# Tuning an antibody against transcription-repair coupling factor

The target was transcription-repair coupling factor, or possibly a single domain of it.

Target sequence: MSHTYLTTEELSMRIKYDARTIRNQLKDSVFLEGIHYIRPFGGRKLLFIWEPIEEELLKNSAMFECFHG

The site centred on a helical stretch of the target, where acidic E51, E54, E55 and E56 lay alongside hydrophobic W50, L57 and L58 and basic K59. It also took in the following loop, the N-terminus and patches around I15 and I35.

The binder was an antibody Fv with this starting sequence: VH: EVKLQQSGAELVKPGASVKLSCTASGFTILKVLIHWVKQRPGQGLEWIGRITAYFDTIKYDPKFQGKATITVDMYSNIAYLRLTSLTSEDTAVYYCGRHVVRRGDILWGAGTTVTVSS VL: DIELTQSPSSVPVTLGESVSISCRSSTSANDLRGIADLYWFLQRPGQSPQLLIYYGSNLASGVSDRFSGSGSGTDFTLRISRVEAGDFGVYYCLQTYLLPLTFGSGTKLEIK

Binder residues are marked HC (heavy chain) or LC (light chain), and numbering runs sequentially along each chain. Every structure and binding outcome here came from computation, not measurement. Each round made swaps in the parent sequence, meaning the best design up to that point.

## 1. HC T52N, HC Y54F and LC L32Y

HC T52 hydrogen-bonded to target E54, HC Y54 lay against target K16, M63 and F64, and LC L32 touched target I35. Following these swaps, the binder was predicted to bind more tightly, and it became the parent sequence.

In CDR-H2, HC N52 kept the bond to target E54, while HC F54 let go of target K16. In CDR-L1, LC Y32 spread across target L32, I35 and H36 and hydrogen-bonded to E56. This round alone could not apportion the credit.

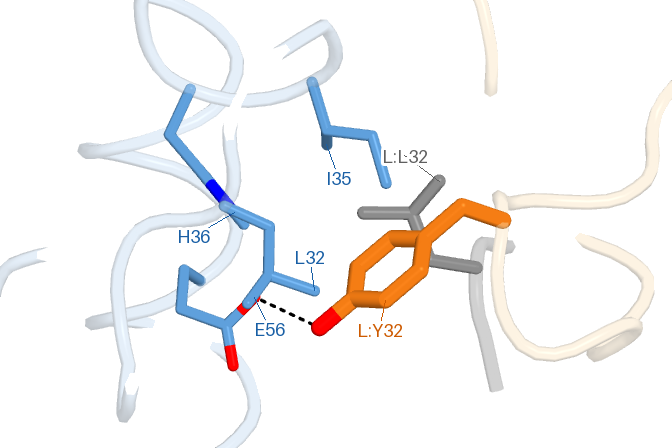
LC L32Y beside target L32, I35, H36 and E56, with the old side chain gray, the new one orange and the target blue. These views use one predicted model apiece and draw its polar contacts as dashes; the text follows the consensus of the predictions, so the two can differ.

## 2. LC Y32L

This reversal removed only the tyrosine spanning target L32, I35, H36 and E56. The predicted effect on affinity was detrimental, so the tyrosine stayed.

Leucine reached only target I35. Tyrosine probably contributed by pairing a broad ring with a hydroxyl able to bond to a carboxylate.

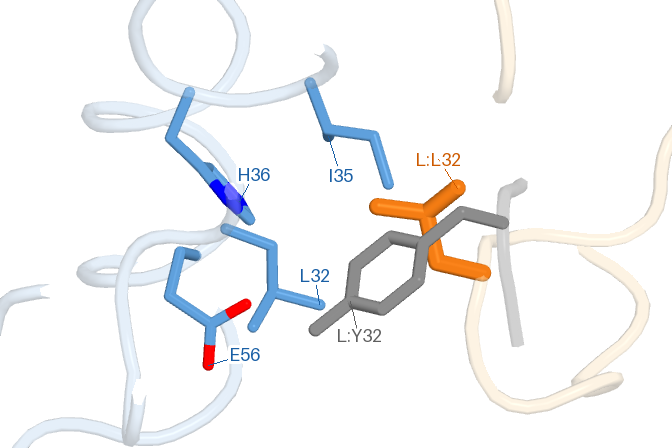
LC Y32L beside target L32, I35, H36 and E56.

## 3. HC D105Q

HC D105, in CDR-H3, had no consistent contact with the target. The swap seemed to leave predicted affinity intact and was not kept.

Glutamine found no lasting partner either, suggesting that the charge here mattered little.

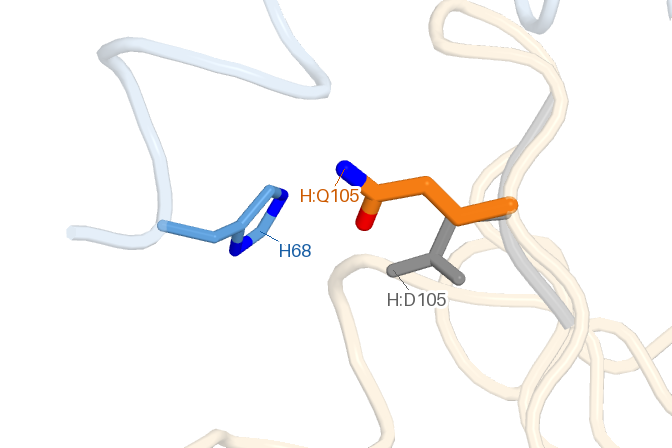
HC D105Q near target H68.

## 4. HC D105T

The same unengaged aspartate became threonine. Computed affinity held as a result, and the parent sequence stood.

HC T105 hydrogen-bonded to the backbone of target G69. A bond to a chain end, which is often mobile and well hydrated, may be worth little.

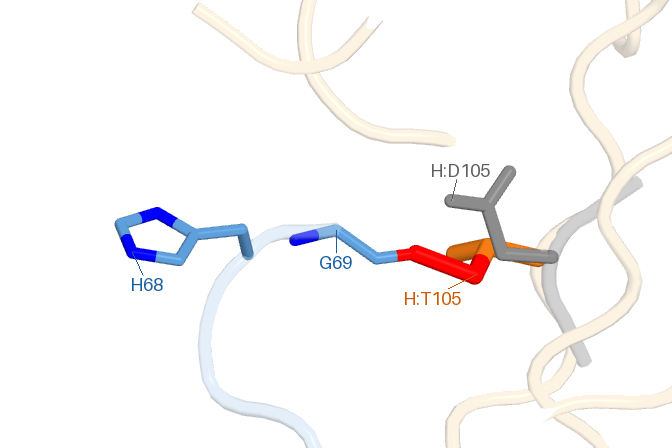
HC D105T near target H68 and G69.

## 5. HC T57V

HC T57, in CDR-H2, rested on target W50 and hydrogen-bonded to E54. The computed guess was that valine left binding unchanged, and threonine remained.

Valine, similar in shape but lacking a hydroxyl, touched only target W50. The lost bond may have barely repaid the cost of taking that hydroxyl out of water.

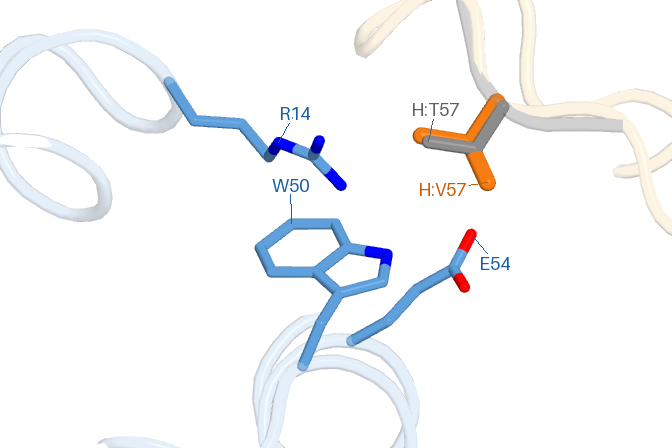
HC T57V with target R14, W50 and E54.

## 6. HC F27Y

HC F27, in CDR-H1, only grazed target C66. The swap left an equally good binder in the prediction and was set aside.

Tyrosine sat more fully against target C66, and HC K31 gained a hydrogen bond to the backbone of target E65. These peripheral additions apparently counted for little.

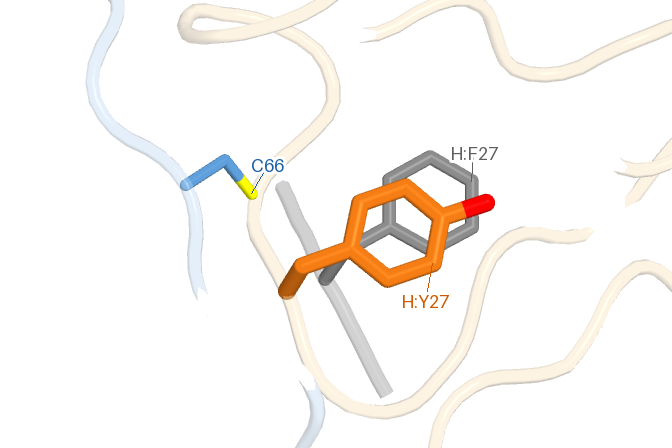
HC F27Y beside target C66.

## 7. LC L99M

LC L99, in CDR-L3, leaned on target M1. Following the swap, the binder was expected to bind about as tightly as the parent sequence, which was retained.

Methionine made no stable contact, and HC P62 also left target M1, while HC R103 bonded to the backbone of target C66. The changes may have been minor or cancelled out.

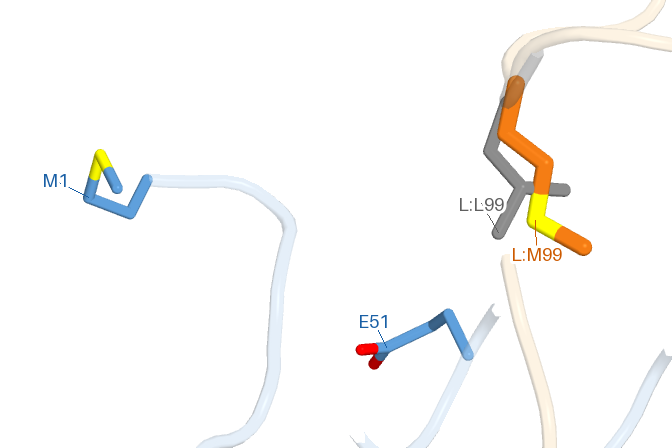
LC L99M with target M1 and E51.

## 8. HC T57S

This swap trimmed a methyl group from the threonine that touched target W50 and bonded to E54. The modelled effect on affinity was beneficial, and serine entered the parent sequence.

HC S57 hydrogen-bonded to both target W50 and E54, and HC N52 settled against that glutamate. Since valine had brought no gain, the likely advantage was a hydroxyl freed to orient itself better.

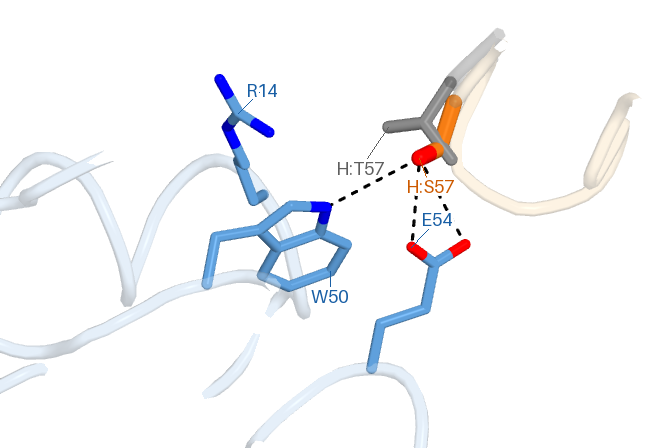
HC T57S with target R14, W50 and E54.

## 9. LC Y32L

In the updated parent sequence, LC Y32 covered target L32, I35, H36 and E56, still bonding to the last. Restoring leucine seemed to diminish predicted affinity, so tyrosine stayed.

Contact again shrank to target I35, supporting the reading from round 2.

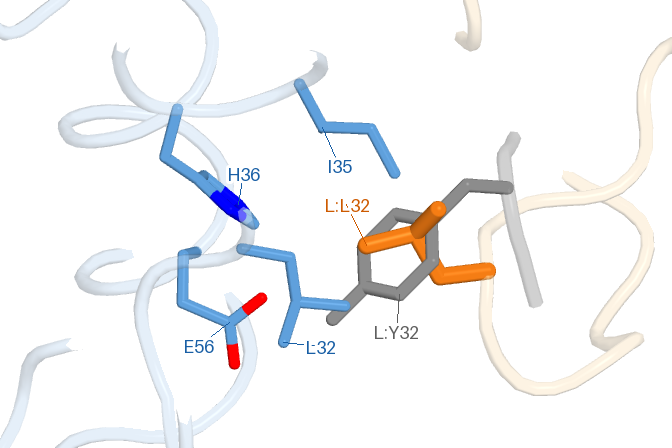
LC Y32L with target L32, I35, H36 and E56.

## 10. HC L33Y

HC L33, in CDR-H1, made hydrophobic contact with target L58. After the swap, modelled affinity held, and leucine was retained.

Tyrosine still touched target L58 and added packing and a hydrogen bond at E54, but HC N52 lost its hold on that glutamate. One partner appeared simply to replace another.

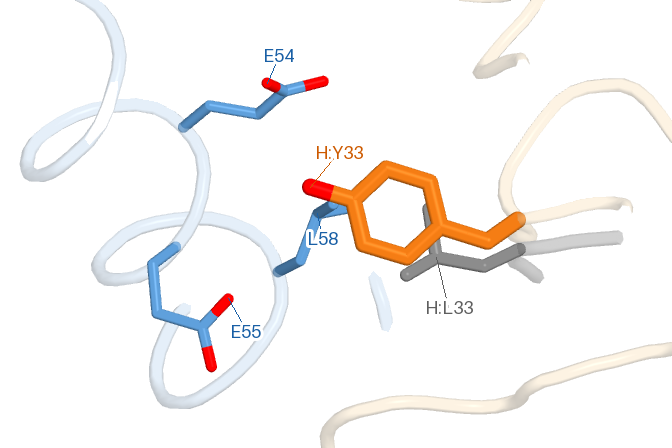
HC L33Y with target E54, E55 and L58.

## 11. HC V32Y, HC R50M and LC Y55L

HC V32 brushed target C66, HC R50 formed a salt bridge with target E54, and LC Y55 lay against target K59. The computed guess was that these swaps greatly weakened binding, and they were dropped.

The variant could not be placed reliably on the target, so its contacts were unknown. Removing the salt bridge was a plausible cause, but no swap was tested alone.

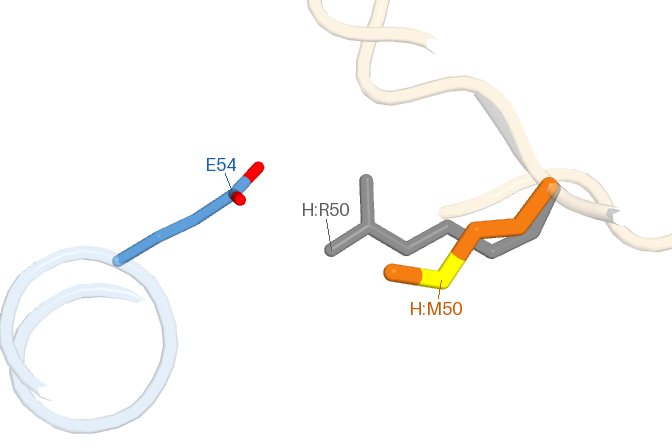
HC R50M near target E54, with the variant overlaid on the earlier design's pose.

## 12. LC P100T

LC P100, in CDR-L3, had no persistent target contact in this parent sequence. The swap left a stronger predicted binder and was carried forward.

Threonine touched target M1. Elsewhere, HC F27, F55 and R102 gained contact with target C66, L58 and A62 respectively, although hydrogen bonds to the target backbone at S61 and M63 disappeared. Removing proline's backbone constraint may have let the interface resettle.

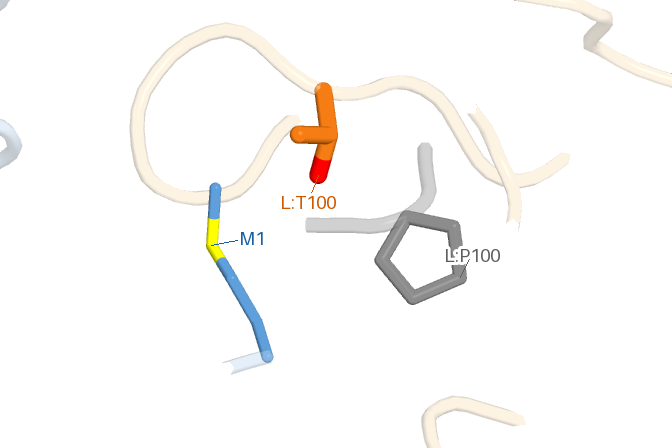
LC P100T beside target M1, with the old binder overlaid on the new pose.

## 13. HC K31S, HC S57Y and LC L99Y

HC K31 skimmed target M63 and F64, HC S57 bonded to target W50 and E54, and LC L99 now lay on target E54, E55 and L58. Following these swaps, the binder was predicted to bind far less tightly and was discarded.

HC S31 reached target F67 and H68, and LC Y99 kept leucine's partners. HC Y57 lay on target W50 and E51, trading serine's hydrogen bonds for a bond to E51. Nearby, HC F54 lost target M63 and HC F55 lost target L58. Crowding in CDR-H2 was one possible cause, though any of the swaps could have contributed.

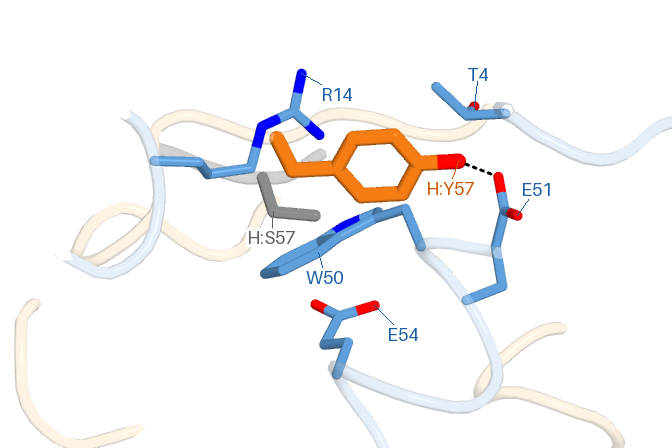
HC S57Y among target T4, R14, W50, E51 and E54.

## 14. LC Y32L, LC R33F and LC D37S

LC Y32 covered the patch around target I35, while LC R33 and D37 formed salt bridges with target E56 and K59 respectively. The expected effect of these swaps on affinity was detrimental, and none was kept.

Leucine touched only target I35, phenylalanine found no regular partner, and serine scarcely reached target K59. The backbone bond between HC R102 and target L58 also went. Removing the like-charge pairing of LC D37 with target E55 evidently did not compensate. Because LC Y32L was unfavorable alone, the cost of the other swaps remained uncertain.

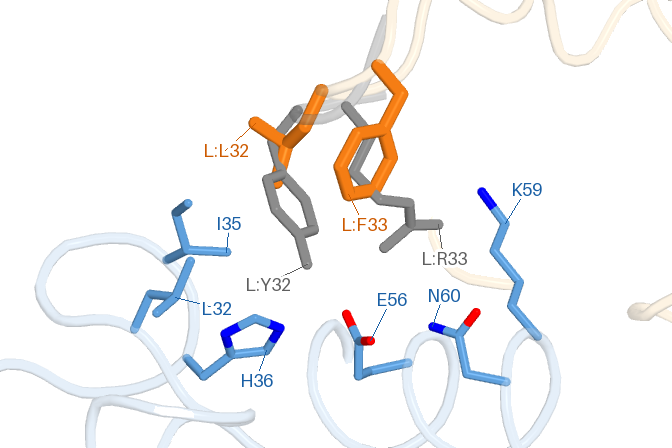
LC Y32L and LC R33F with target L32, I35, H36, E56, K59 and N60.

## 15. HC N52L

HC N52 hydrogen-bonded to target E54. Leucine seemed to leave computed affinity intact, and asparagine stayed.

HC L52 nestled against target E54, L58 and F64, while HC S57 lost its bond to target W50. Added packing probably offset the missing polar interactions.

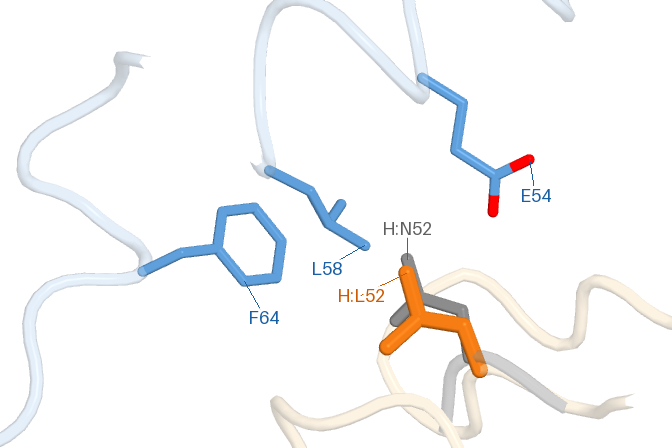
HC N52L with target E54, L58 and F64.

## 16. HC S57M

HC S57 hydrogen-bonded to target W50 and E54. As a result of the swap, predicted affinity decreased, and serine was retained.

Methionine lay against target R14 and W50 without those bonds, and HC F55 lost target L58, as in round 13. The position appeared to suit a small hydroxyl-bearing residue better than a long one.

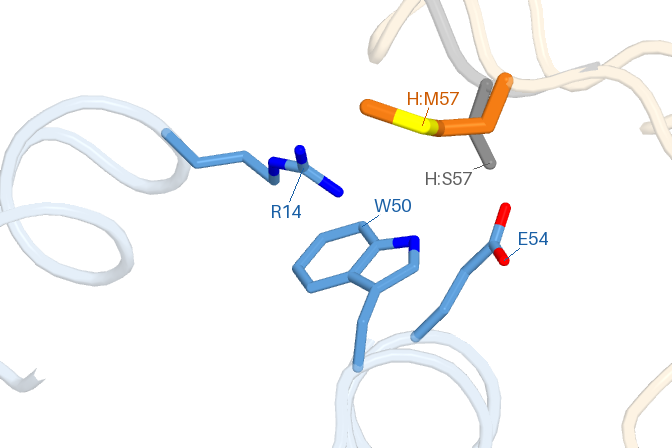
HC S57M with target R14, W50 and E54.

## 17. HC L33F

HC L33 still rested on target L58. The computed guess was that phenylalanine weakened binding sharply, so leucine stayed.

The ring touched target E54 and L58, while hydrogen bonds from HC N52 to target E54 and from LC L98 to target E55 vanished. Unlike tyrosine in round 10, it may have crowded the glutamate without offering a hydroxyl in return. That reading was tentative: the parent sequences differed, and losing the HC N52 bond had been tolerated in round 15.

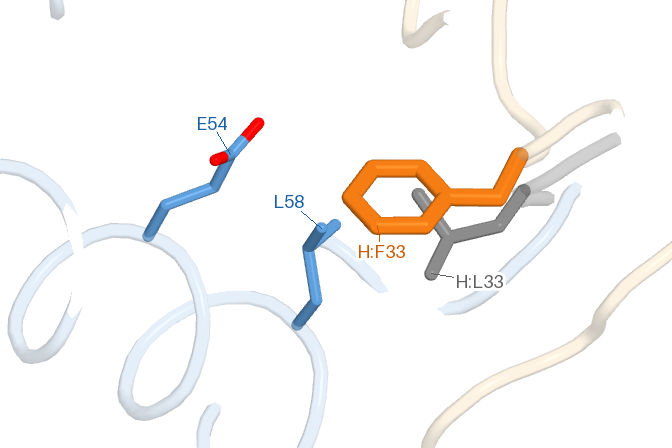
HC L33F beside target E54 and L58.

## What the predictions favored

The best design came from round 12 and carried HC T52N, Y54F and T57S with LC L32Y and P100T. Its predicted binding was far better than the starting design's, and its interface was modelled with confidence.

Final sequence: VH: EVKLQQSGAELVKPGASVKLSCTASGFTILKVLIHWVKQRPGQGLEWIGRINAFFDSIKYDPKFQGKATITVDMYSNIAYLRLTSLTSEDTAVYYCGRHVVRRGDILWGAGTTVTVSS VL: DIELTQSPSSVPVTLGESVSISCRSSTSANDYRGIADLYWFLQRPGQSPQLLIYYGSNLASGVSDRFSGSGSGTDFTLRISRVEAGDFGVYYCLQTYLLTLTFGSGTKLEIK

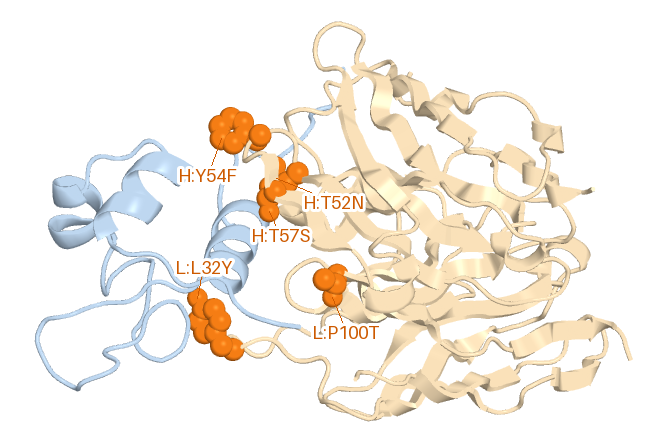
The final complex, with the target pale blue, the binder pale orange and side chains that differ from the start as orange spheres.

The clearest preferences were for tyrosine at LC 32, spanning the target's I35 patch and E56; serine at HC 57, bonding to target W50 and E54; and threonine over proline at LC 100, beside target M1.

Around these, the favored design set hydrophobic HC L33, F54, F55 and V101 against the target surface around L58 and F64. Charges were paired: HC R50 with target E54, HC K59 with target E51, HC R102 and R103 with target E65, LC R33 with target E56, and LC D31 and D37 with target K59. Most of these were never tested individually. HC 52 accepted either a polar or an aliphatic side chain, and the swaps at HC 27 and HC 105 made little difference.

The predictions argued against long or bulky residues at HC 57, phenylalanine at HC 33, leucine at LC 32, and combined swaps that stripped away salt bridges to the target helix.